# Pairing a minibinder with 2-hydroxymuconate tautomerase

The target is 2-hydroxymuconate tautomerase, a small bacterial enzyme involved in breaking down aromatic compounds. The site combines a β-strand near its N-terminus with a neighbouring helix. A 94-residue minibinder lays its first strand alongside the target's strand and rests its first helix against the target's helix.

Target sequence: MPFVNVRITRDGVTREQKAQVISEITETLQRVLGKDPHLTHIVIEEVDTDNWGYAGMTATEARSQPKQ

Starting binder sequence: SKKKKDTEEKYIELFYELFKVMIELMKEGDFDAEIYVEFDFDDDDIKIIFRFKAFDGGFNIEIFVNDEDKDEYVEFFFEFTDGRGILRIIRVRS

Backbone model:
């Protein structure tokens, strides 16, 4: 049973783009691996940039740093 | 072995198809973004992780293919910047 977790920073992804991603991933898994779409689960989680951390900084912090 | 080779080819094909889906998602974006996608194929004890970063003038993708039973992985890195692409393949453990 495929389980797909998609995390993306909240930067303007639309409802339509999310629906397309779910549809296309499901179809791709069926076509390439023969996975039954009725058993494929996809979760899309939008994450505020304040809640996404990398290299010791939030995404908000990294994007607001002045270039000295 | 031939069995390992056939499995690798199947996941390489899947990787290409999923890569195309992810590019299409980002093609209409003109934003900074981080994307993390985890595919869990428990029937094969395989995980595939995509890390996608969009930035001004380009994007990069890192992909990790991990065999959970053997603590083995293969890493792919692709970066497209200002109309130029760089591909790097890193194999860390077998």
């Amino acid at each position: 049973m495929p389980f797909v977790n998609v995390r993306i920073t909240r930067d303007g992804v639309t409802r339509e783009q999310k629906a397309q991603v779910i549809s296309e991933i499901t179809e791709t898994l069926q076509r390439v691996l023969g996975k039954d779409p009725h058993l494929t689960h996809i979760v899309i989680e939008e994450v505020d940039t304040d809640n996404w951390g990398y290299a010791g900084m939030t995404a908000t912090e990294a994007r607001s740093q002045p270039k000295q | 072995s031939k069995k390992k080779k056939d499995t690798e080819e199947k996941y390489i094909e899947l990787f290409y198809e999923l890569f195309k889906v992810m590019i299409e998602l980002m093609k209409e974006g003109d934003f900074d973004a981080e994307i993390y996608v985890e595919f869990d194929f428990d029937d094969d004890d395989i995980k595939i992780i995509f890390r996608f970063k969009a930035f001004d003038g380009g994007f990069n993708i890192e992909i990790f293919v991990n065999d959970e039973d053997k603590d083995e992985y293969v890493e792919f890195f692709f970066e497209f910047t200002d109309g130029r692409g760089i591909l790097r393949i890193i194999r860390v453990r077998s």

All structures and outcomes here are computed predictions, and none has been checked by experiment. Each step edits the binder and is compared with the baseline, the best design up to that point.

## The paired strand and its flanks

Step 1 makes E24A+D40Q. The binder's helix residue E24 only grazes target Q20, while its D40 forms a backbone hydrogen bond with target F3. The pair is predicted to disfavor binding and is dropped. The variant has no reliable docked structure. Glutamine could supply the same backbone bond, so the loss of negative charge may matter, but neither edit can be singled out.

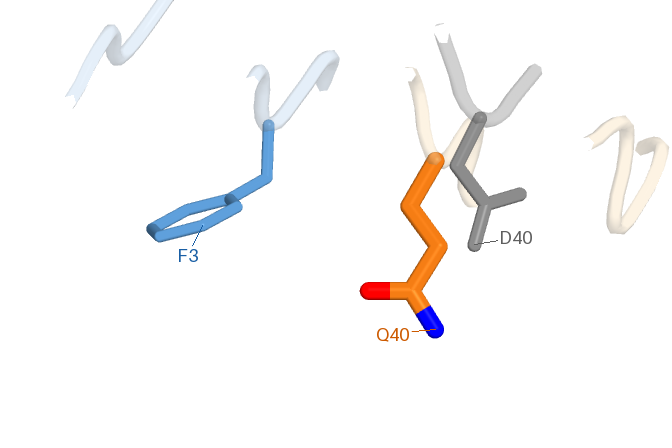
D40Q beside target F3, with the old side chain in gray, the new one in orange and target residues in blue. In every panel, a dashed line is a polar contact in that particular model; only those that persist from model to model count as bonds in the text.

Step 2 makes F41M, replacing a strand residue that nestles among target P2, L29, L33 and K35. The modelled interaction loses strength against the baseline, so F41 stays. The variant cannot be placed with confidence. Methionine is also hydrophobic, which suggests that this pocket needs the broad, rigid shape of a ring as well.

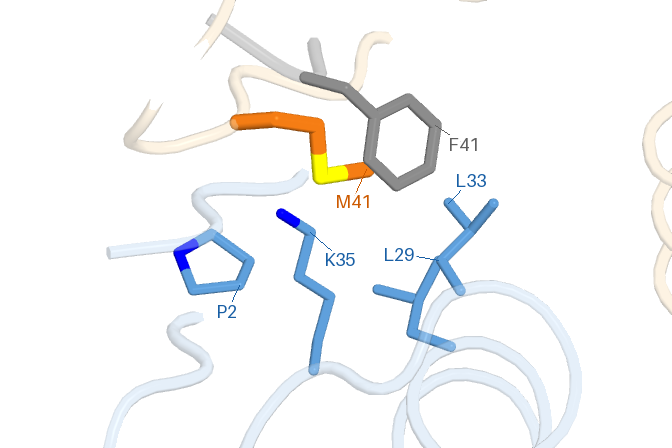
F41M with target P2, L29, L33 and K35.

Step 3 makes F31Y+D43Q. The binder's loop residue F31 lies against target D11, and its D43 hydrogen-bonds to the backbone of target M1. The variant is probably far looser than the baseline and is discarded. Its position on the target is uncertain. An acid may suit the target's positively charged N-terminus better than an amide does, though the hydroxyl added at 31 could also be responsible.

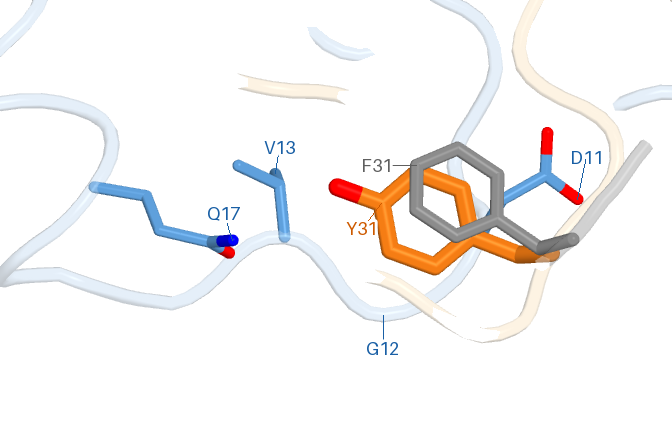
F31Y near target D11, G12, V13 and Q17.

Step 4 makes E17S+E38A. On the binder's helix, E17 touches target T28 and forms a salt bridge with target R31; on its strand, E38 pairs through the backbone with target N5. According to the model, the edits likely diminish binding, and neither is kept. No dependable pose emerges. Serine cannot replace the salt bridge, and alanine is a weak strand former, so either could contribute.

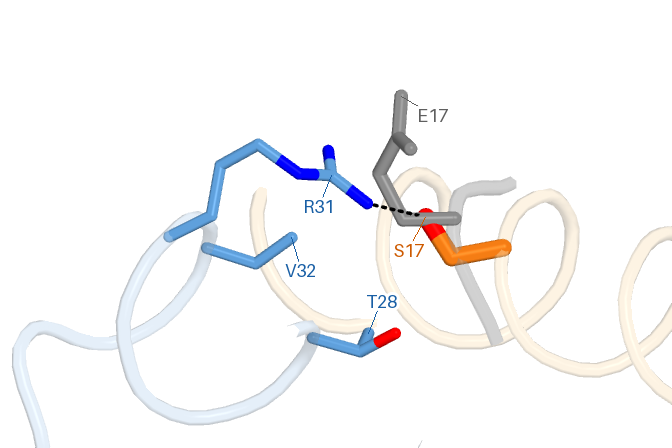
E17S facing target T28, R31 and V32.

Step 5 makes Y36M+F39E. The binder's Y36 pairs with the backbone of target R7 and leans on target W52, while its F39 covers target V4. After these edits the predicted affinity is lower, and the baseline stands. The docking is again uncertain. Putting a charge against valine is plausibly costly, but both aromatic rings go at once, so their roles cannot be separated.

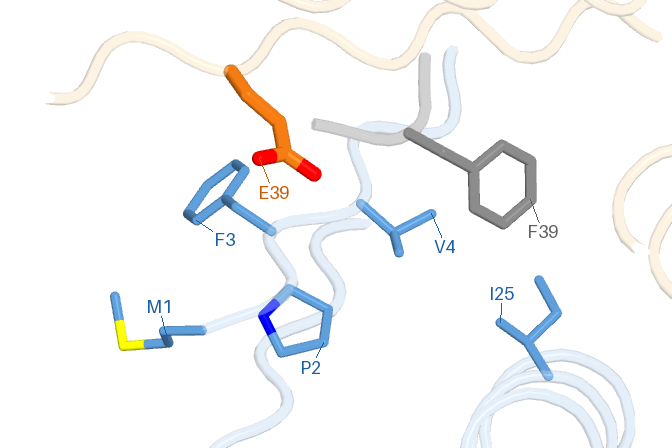
F39E laid onto the earlier design's pose, with target M1, P2, F3, V4 and I25.

## The middle of the strand

Step 6 makes I35L, at a binder residue that rests on target I8. Introduced into the baseline, it produces essentially no change in predicted binding and is not adopted. Leucine keeps the I8 contact, and binder E34 adds a hydrogen bond to target W52. The branching of the side chain seems to matter little here.

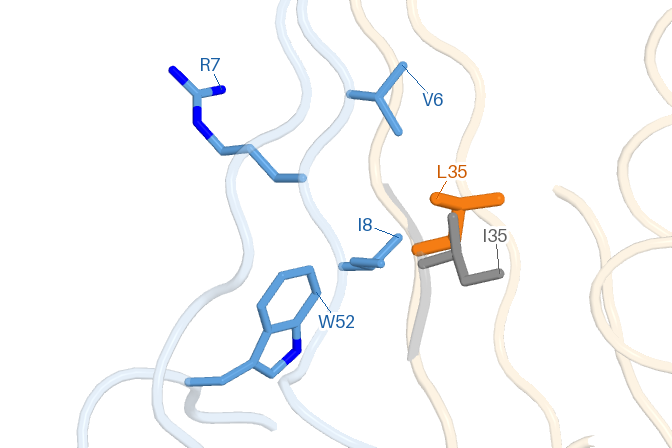
I35L among target V6, R7, I8 and W52.

Step 7 makes V37A, where the binder's valine meets target V6. The edit is predicted to favor binding and enters the baseline. Alanine still reaches V6. Binder V21 gains contact with target I25 and binder E34 bonds to target W52, while binder F31 leaves target D11. A smaller side chain may let the two proteins settle together more closely.

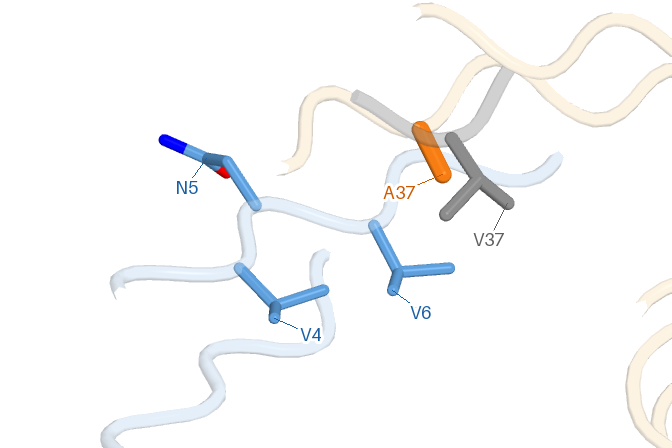
V37A opposite target V4, N5 and V6.

Step 8 makes A37F at the same position, opposite target V6. The computed interaction loses much of its strength against the baseline, and alanine is retained. The model finds no convincing arrangement for the complex. A phenyl ring probably overfills a space that suits a methyl group.

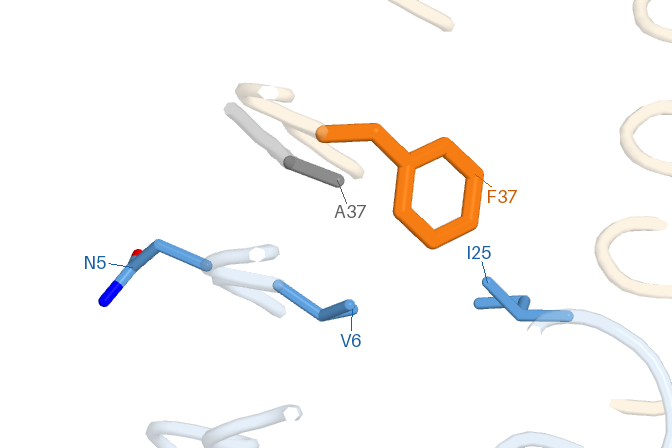
A37F with target N5, V6 and I25.

Step 9 makes A37Q+E38D, changing the binder residues that touch target V6 and pair with target N5, respectively. This variant is probably much looser than the baseline and is set aside. It too lacks a trustworthy pose. A long polar glutamine would fit the crowding explanation at 37, but aspartate is poorly suited to strands and may share the blame.

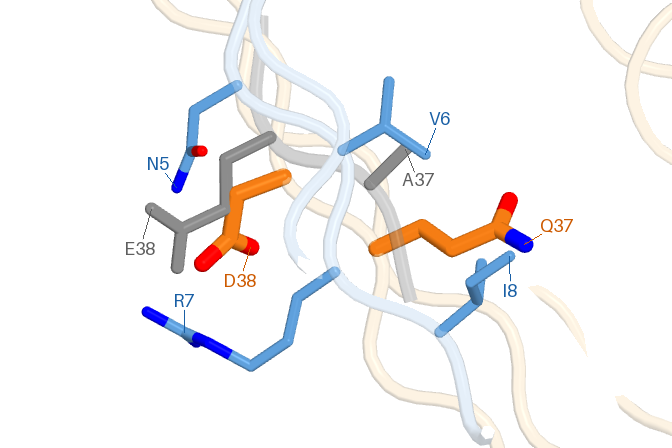
A37Q+E38D alongside target N5, V6, R7 and I8.

## The helix, the loop and the strand register

Step 10 makes L14A, at a binder helix residue now in contact with target V32. The model indicates that it likely diminishes binding sharply, so leucine stays. Alanine touches target V32 and L33, and binder Y11 and L18 reach target L33 and T28. However, binder K10 loses target L33, and binder V21 loses target V21 and I25. Removing leucine's bulk seems to reseat the helix less favorably.

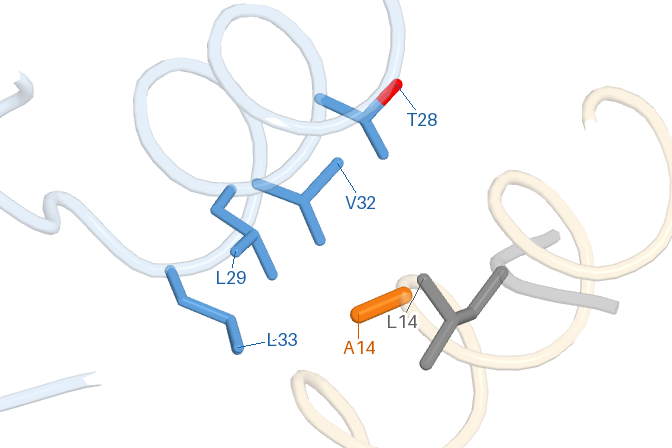
L14A against target T28, L29, V32 and L33.

Step 11 makes A33P+D42Y. The binder's loop residue A33 brushes target T9, D11 and R63, and its D42 hydrogen-bonds to the backbone of target M1. With both edits the computed affinity is lower, and they are rejected. The binder shifts: its P33 lies against target R63, its Y42 pairs with target F3, and its Y36 replaces E34 as the backbone partner of target T9. The strand has apparently slid along the target, but the contacts do not show which edit makes the result less favorable.

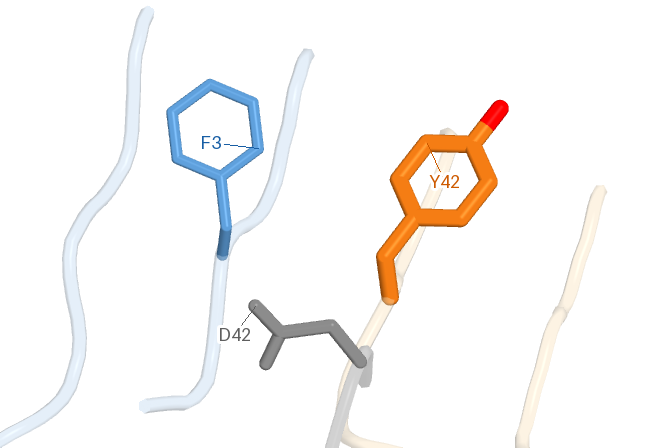
D42Y and target F3, with the old binder laid onto the new pose.

Step 12 makes E38V+D40E, at the binder residues whose backbones pair with target N5 and F3. Together they produce a predicted gain in binding and join V37A in the baseline. Both pairings persist, although binder K10 loses target L33 and binder D43 loses its bond to target M1. These contacts do not explain the gain. Valine's preference for strands may help, as may glutamate's longer reach with the same charge, but neither edit is tested alone.

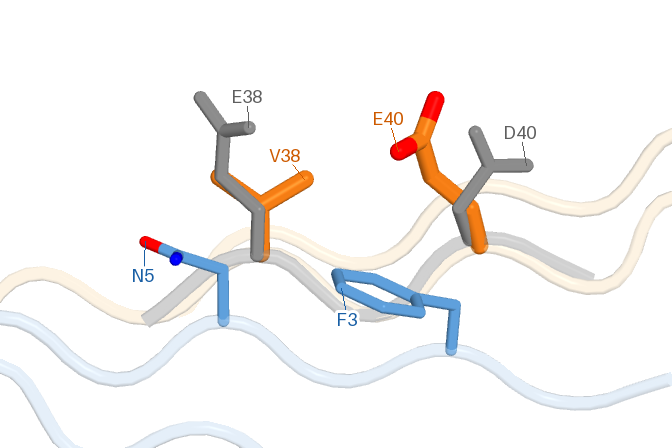
E38V+D40E across from target F3 and N5.

Step 13 makes K27N, at a binder loop residue with no lasting target contact. The edit is predicted to disfavor binding and is not carried forward. Asparagine just reaches target Q17, and the pose moves. Binder E28 meets target Q17 and binder A33 meets target R63, while binder E34 gives up its bonds to target T9. An altered loop shape may be the cause, though the contacts leave this open.

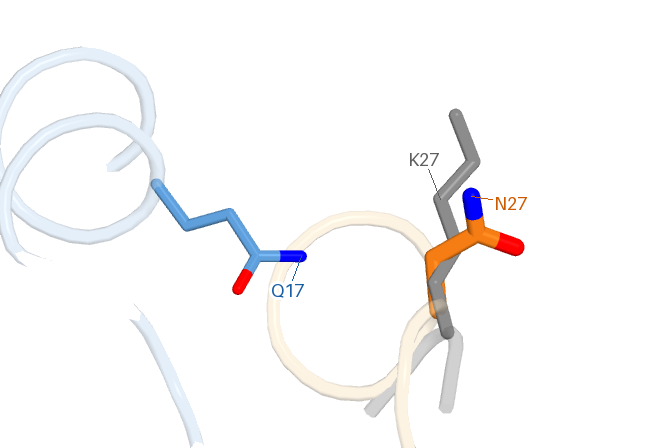
K27N near target Q17.

Step 14 makes I35H, replacing the binder isoleucine that rests on target I8. The modelled interaction gains strength, and this variant becomes the baseline. Histidine touches and hydrogen-bonds to target D11 as the binder shifts. Binder E24, L25 and E28 gain contacts with target V21, I8 and G12, respectively, while binder E34 releases target T9.

The strand register, meaning which residues face each other, moves by two positions. Binder Y36, V38, E40 and D42 now pair with target T9, R7, N5 and F3. The pose also moves in steps 11 and 13, so movement alone is no advantage. Histidine may stabilize this arrangement by offering D11 a polar partner, which neither isoleucine nor leucine can do.

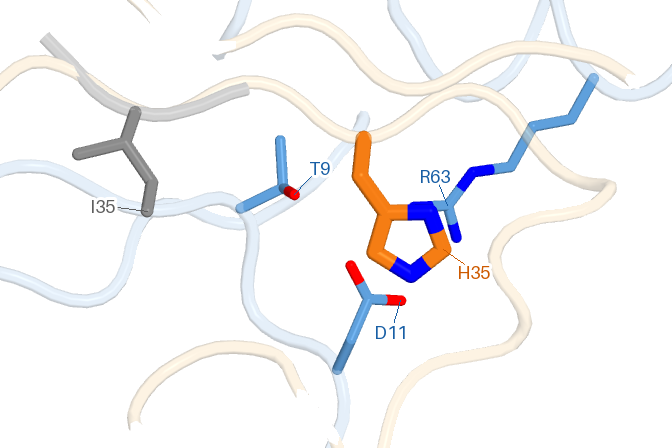
I35H with target T9, D11 and R63, the old binder laid onto the new pose.

## The helix face and the aromatic patch

Step 15 makes E13Q, at a binder helix residue that now forms a salt bridge with target R31. The variant is probably indistinguishable from the baseline in binding, and E13 is kept. Glutamine settles on target V32 instead, while binder D43 loses its packing against target K35 and binder K53 loses its bond to target Y54. The charge at 13 appears dispensable, perhaps because binder E17 also pairs with R31.

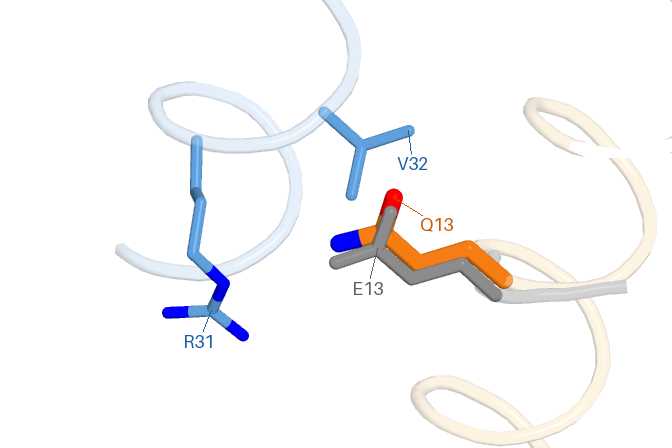
E13Q beside target R31 and V32.

Step 16 makes Y36L. The binder's tyrosine hydrogen-bonds with target T9 and spreads over target T9, W52, Y54 and A59. The model suggests that the edit likely diminishes binding, so tyrosine remains. Leucine preserves the backbone pairing with T9, but its packing shrinks to W52. A large flat ring seems better able to cover this partly aromatic surface.

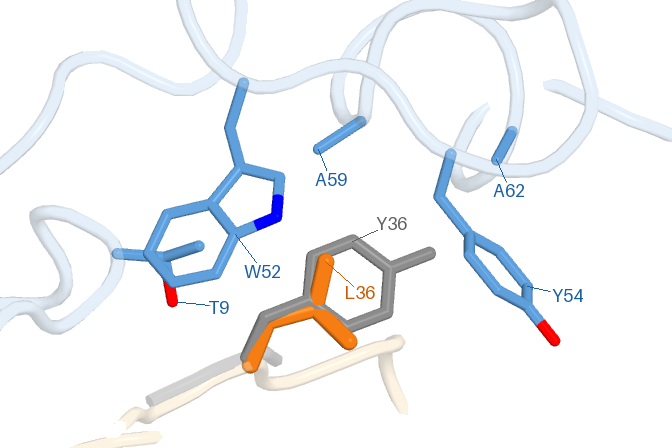
Y36L among target T9, W52, Y54, A59 and A62.

Step 17 makes L14A on the current baseline, where the binder's leucine still touches target V32. After the edit, the predicted affinity is far lower, and it is again rejected. Alanine contacts target V32 and L33, and binder Y11 and L18 gain contacts on the target's helix. Meanwhile binder E24, L25 and I46 lose target V21, K18 and L33, respectively. Leucine appears to position the helix in both registers.

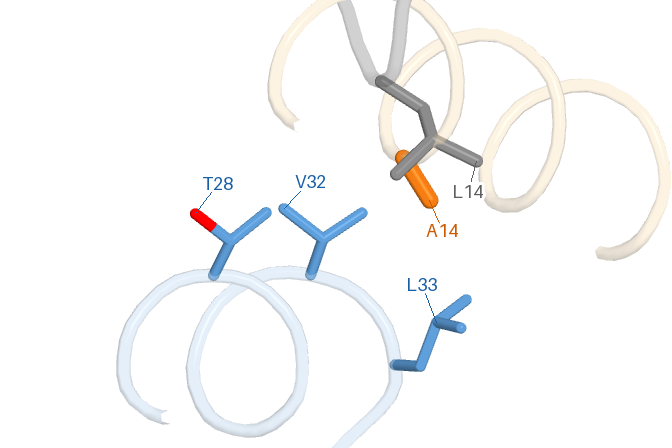
L14A with target T28, V32 and L33.

Step 18 makes V21I+F55R. The binder's V21 lies on target E24 and I25, while F55, on its second strand, has no persistent target contact. Introduced into the baseline, the pair produces about no net change in predicted binding and is not adopted. Isoleucine keeps the old contacts and adds target V21; arginine stays clear of the target. Position 21 seems to tolerate a slightly larger side chain, although the two effects could offset each other.

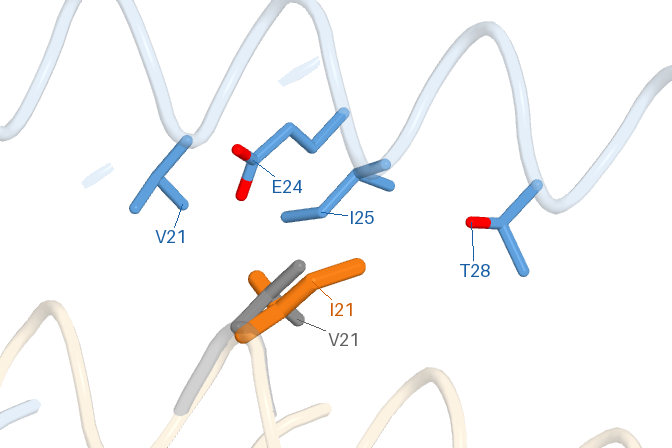
V21I against target V21, E24, I25 and T28.

## What the target asks of a binder

The best design is the one from step 14, carrying I35H+V37A+E38V+D40E. It is predicted to bind far better than the starting design, and its interface is modelled with confidence.

Final binder sequence: SKKKKDTEEKYIELFYELFKVMIELMKEGDFDAEHYAVFEFDDDDIKIIFRFKAFDGGFNIEIFVNDEDKDEYVEFFFEFTDGRGILRIIRVRS

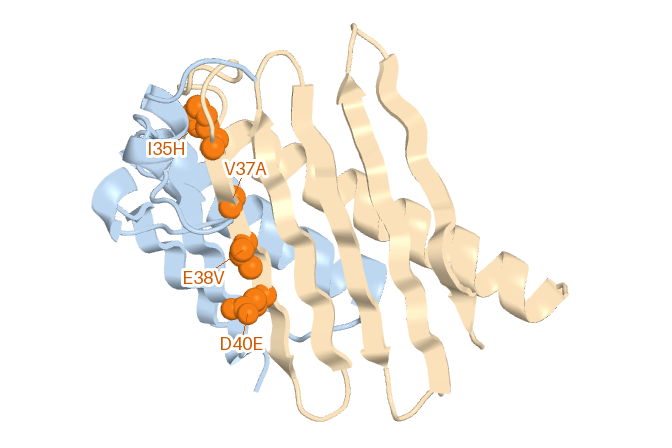
The final complex, with the target in pale blue, the binder in pale orange and side chains that differ from the start as orange spheres.

The predictions favor a binder strand that pairs with target F3, N5, R7 and T9, with side chains fitted to the surfaces on either side. Binder position 35 suits a histidine that can bond to target D11, and position 36 an aromatic ring over target W52 and Y54. Position 37, which ends up against target I8, does best with alanine, although alternatives were tried only in the earlier register. Valine at 38 and glutamate at 40 are favored as a pair, with the valine on target W52 and the glutamate in a salt bridge with target R7. Binder F39 covers target V4 and I25, and binder F41 fills the pocket around target P2, V4 and L29.

On the binder's helix, the predictions favor leucine at 14 against target V32 and a medium-sized hydrophobic residue at 21 against target I25. Binder E17 and D43 form salt bridges with target R31 and K35 and seem worth keeping, though each was edited only in combination. The charge at binder position 13 appears optional.

The predictions argue most strongly against shrinking binder L14 or putting a bulky residue at 37. They also disfavor trading the rings at 36 and 41 for nonaromatic side chains, and they caution that a loop residue such as binder K27 can matter without steadily touching the target.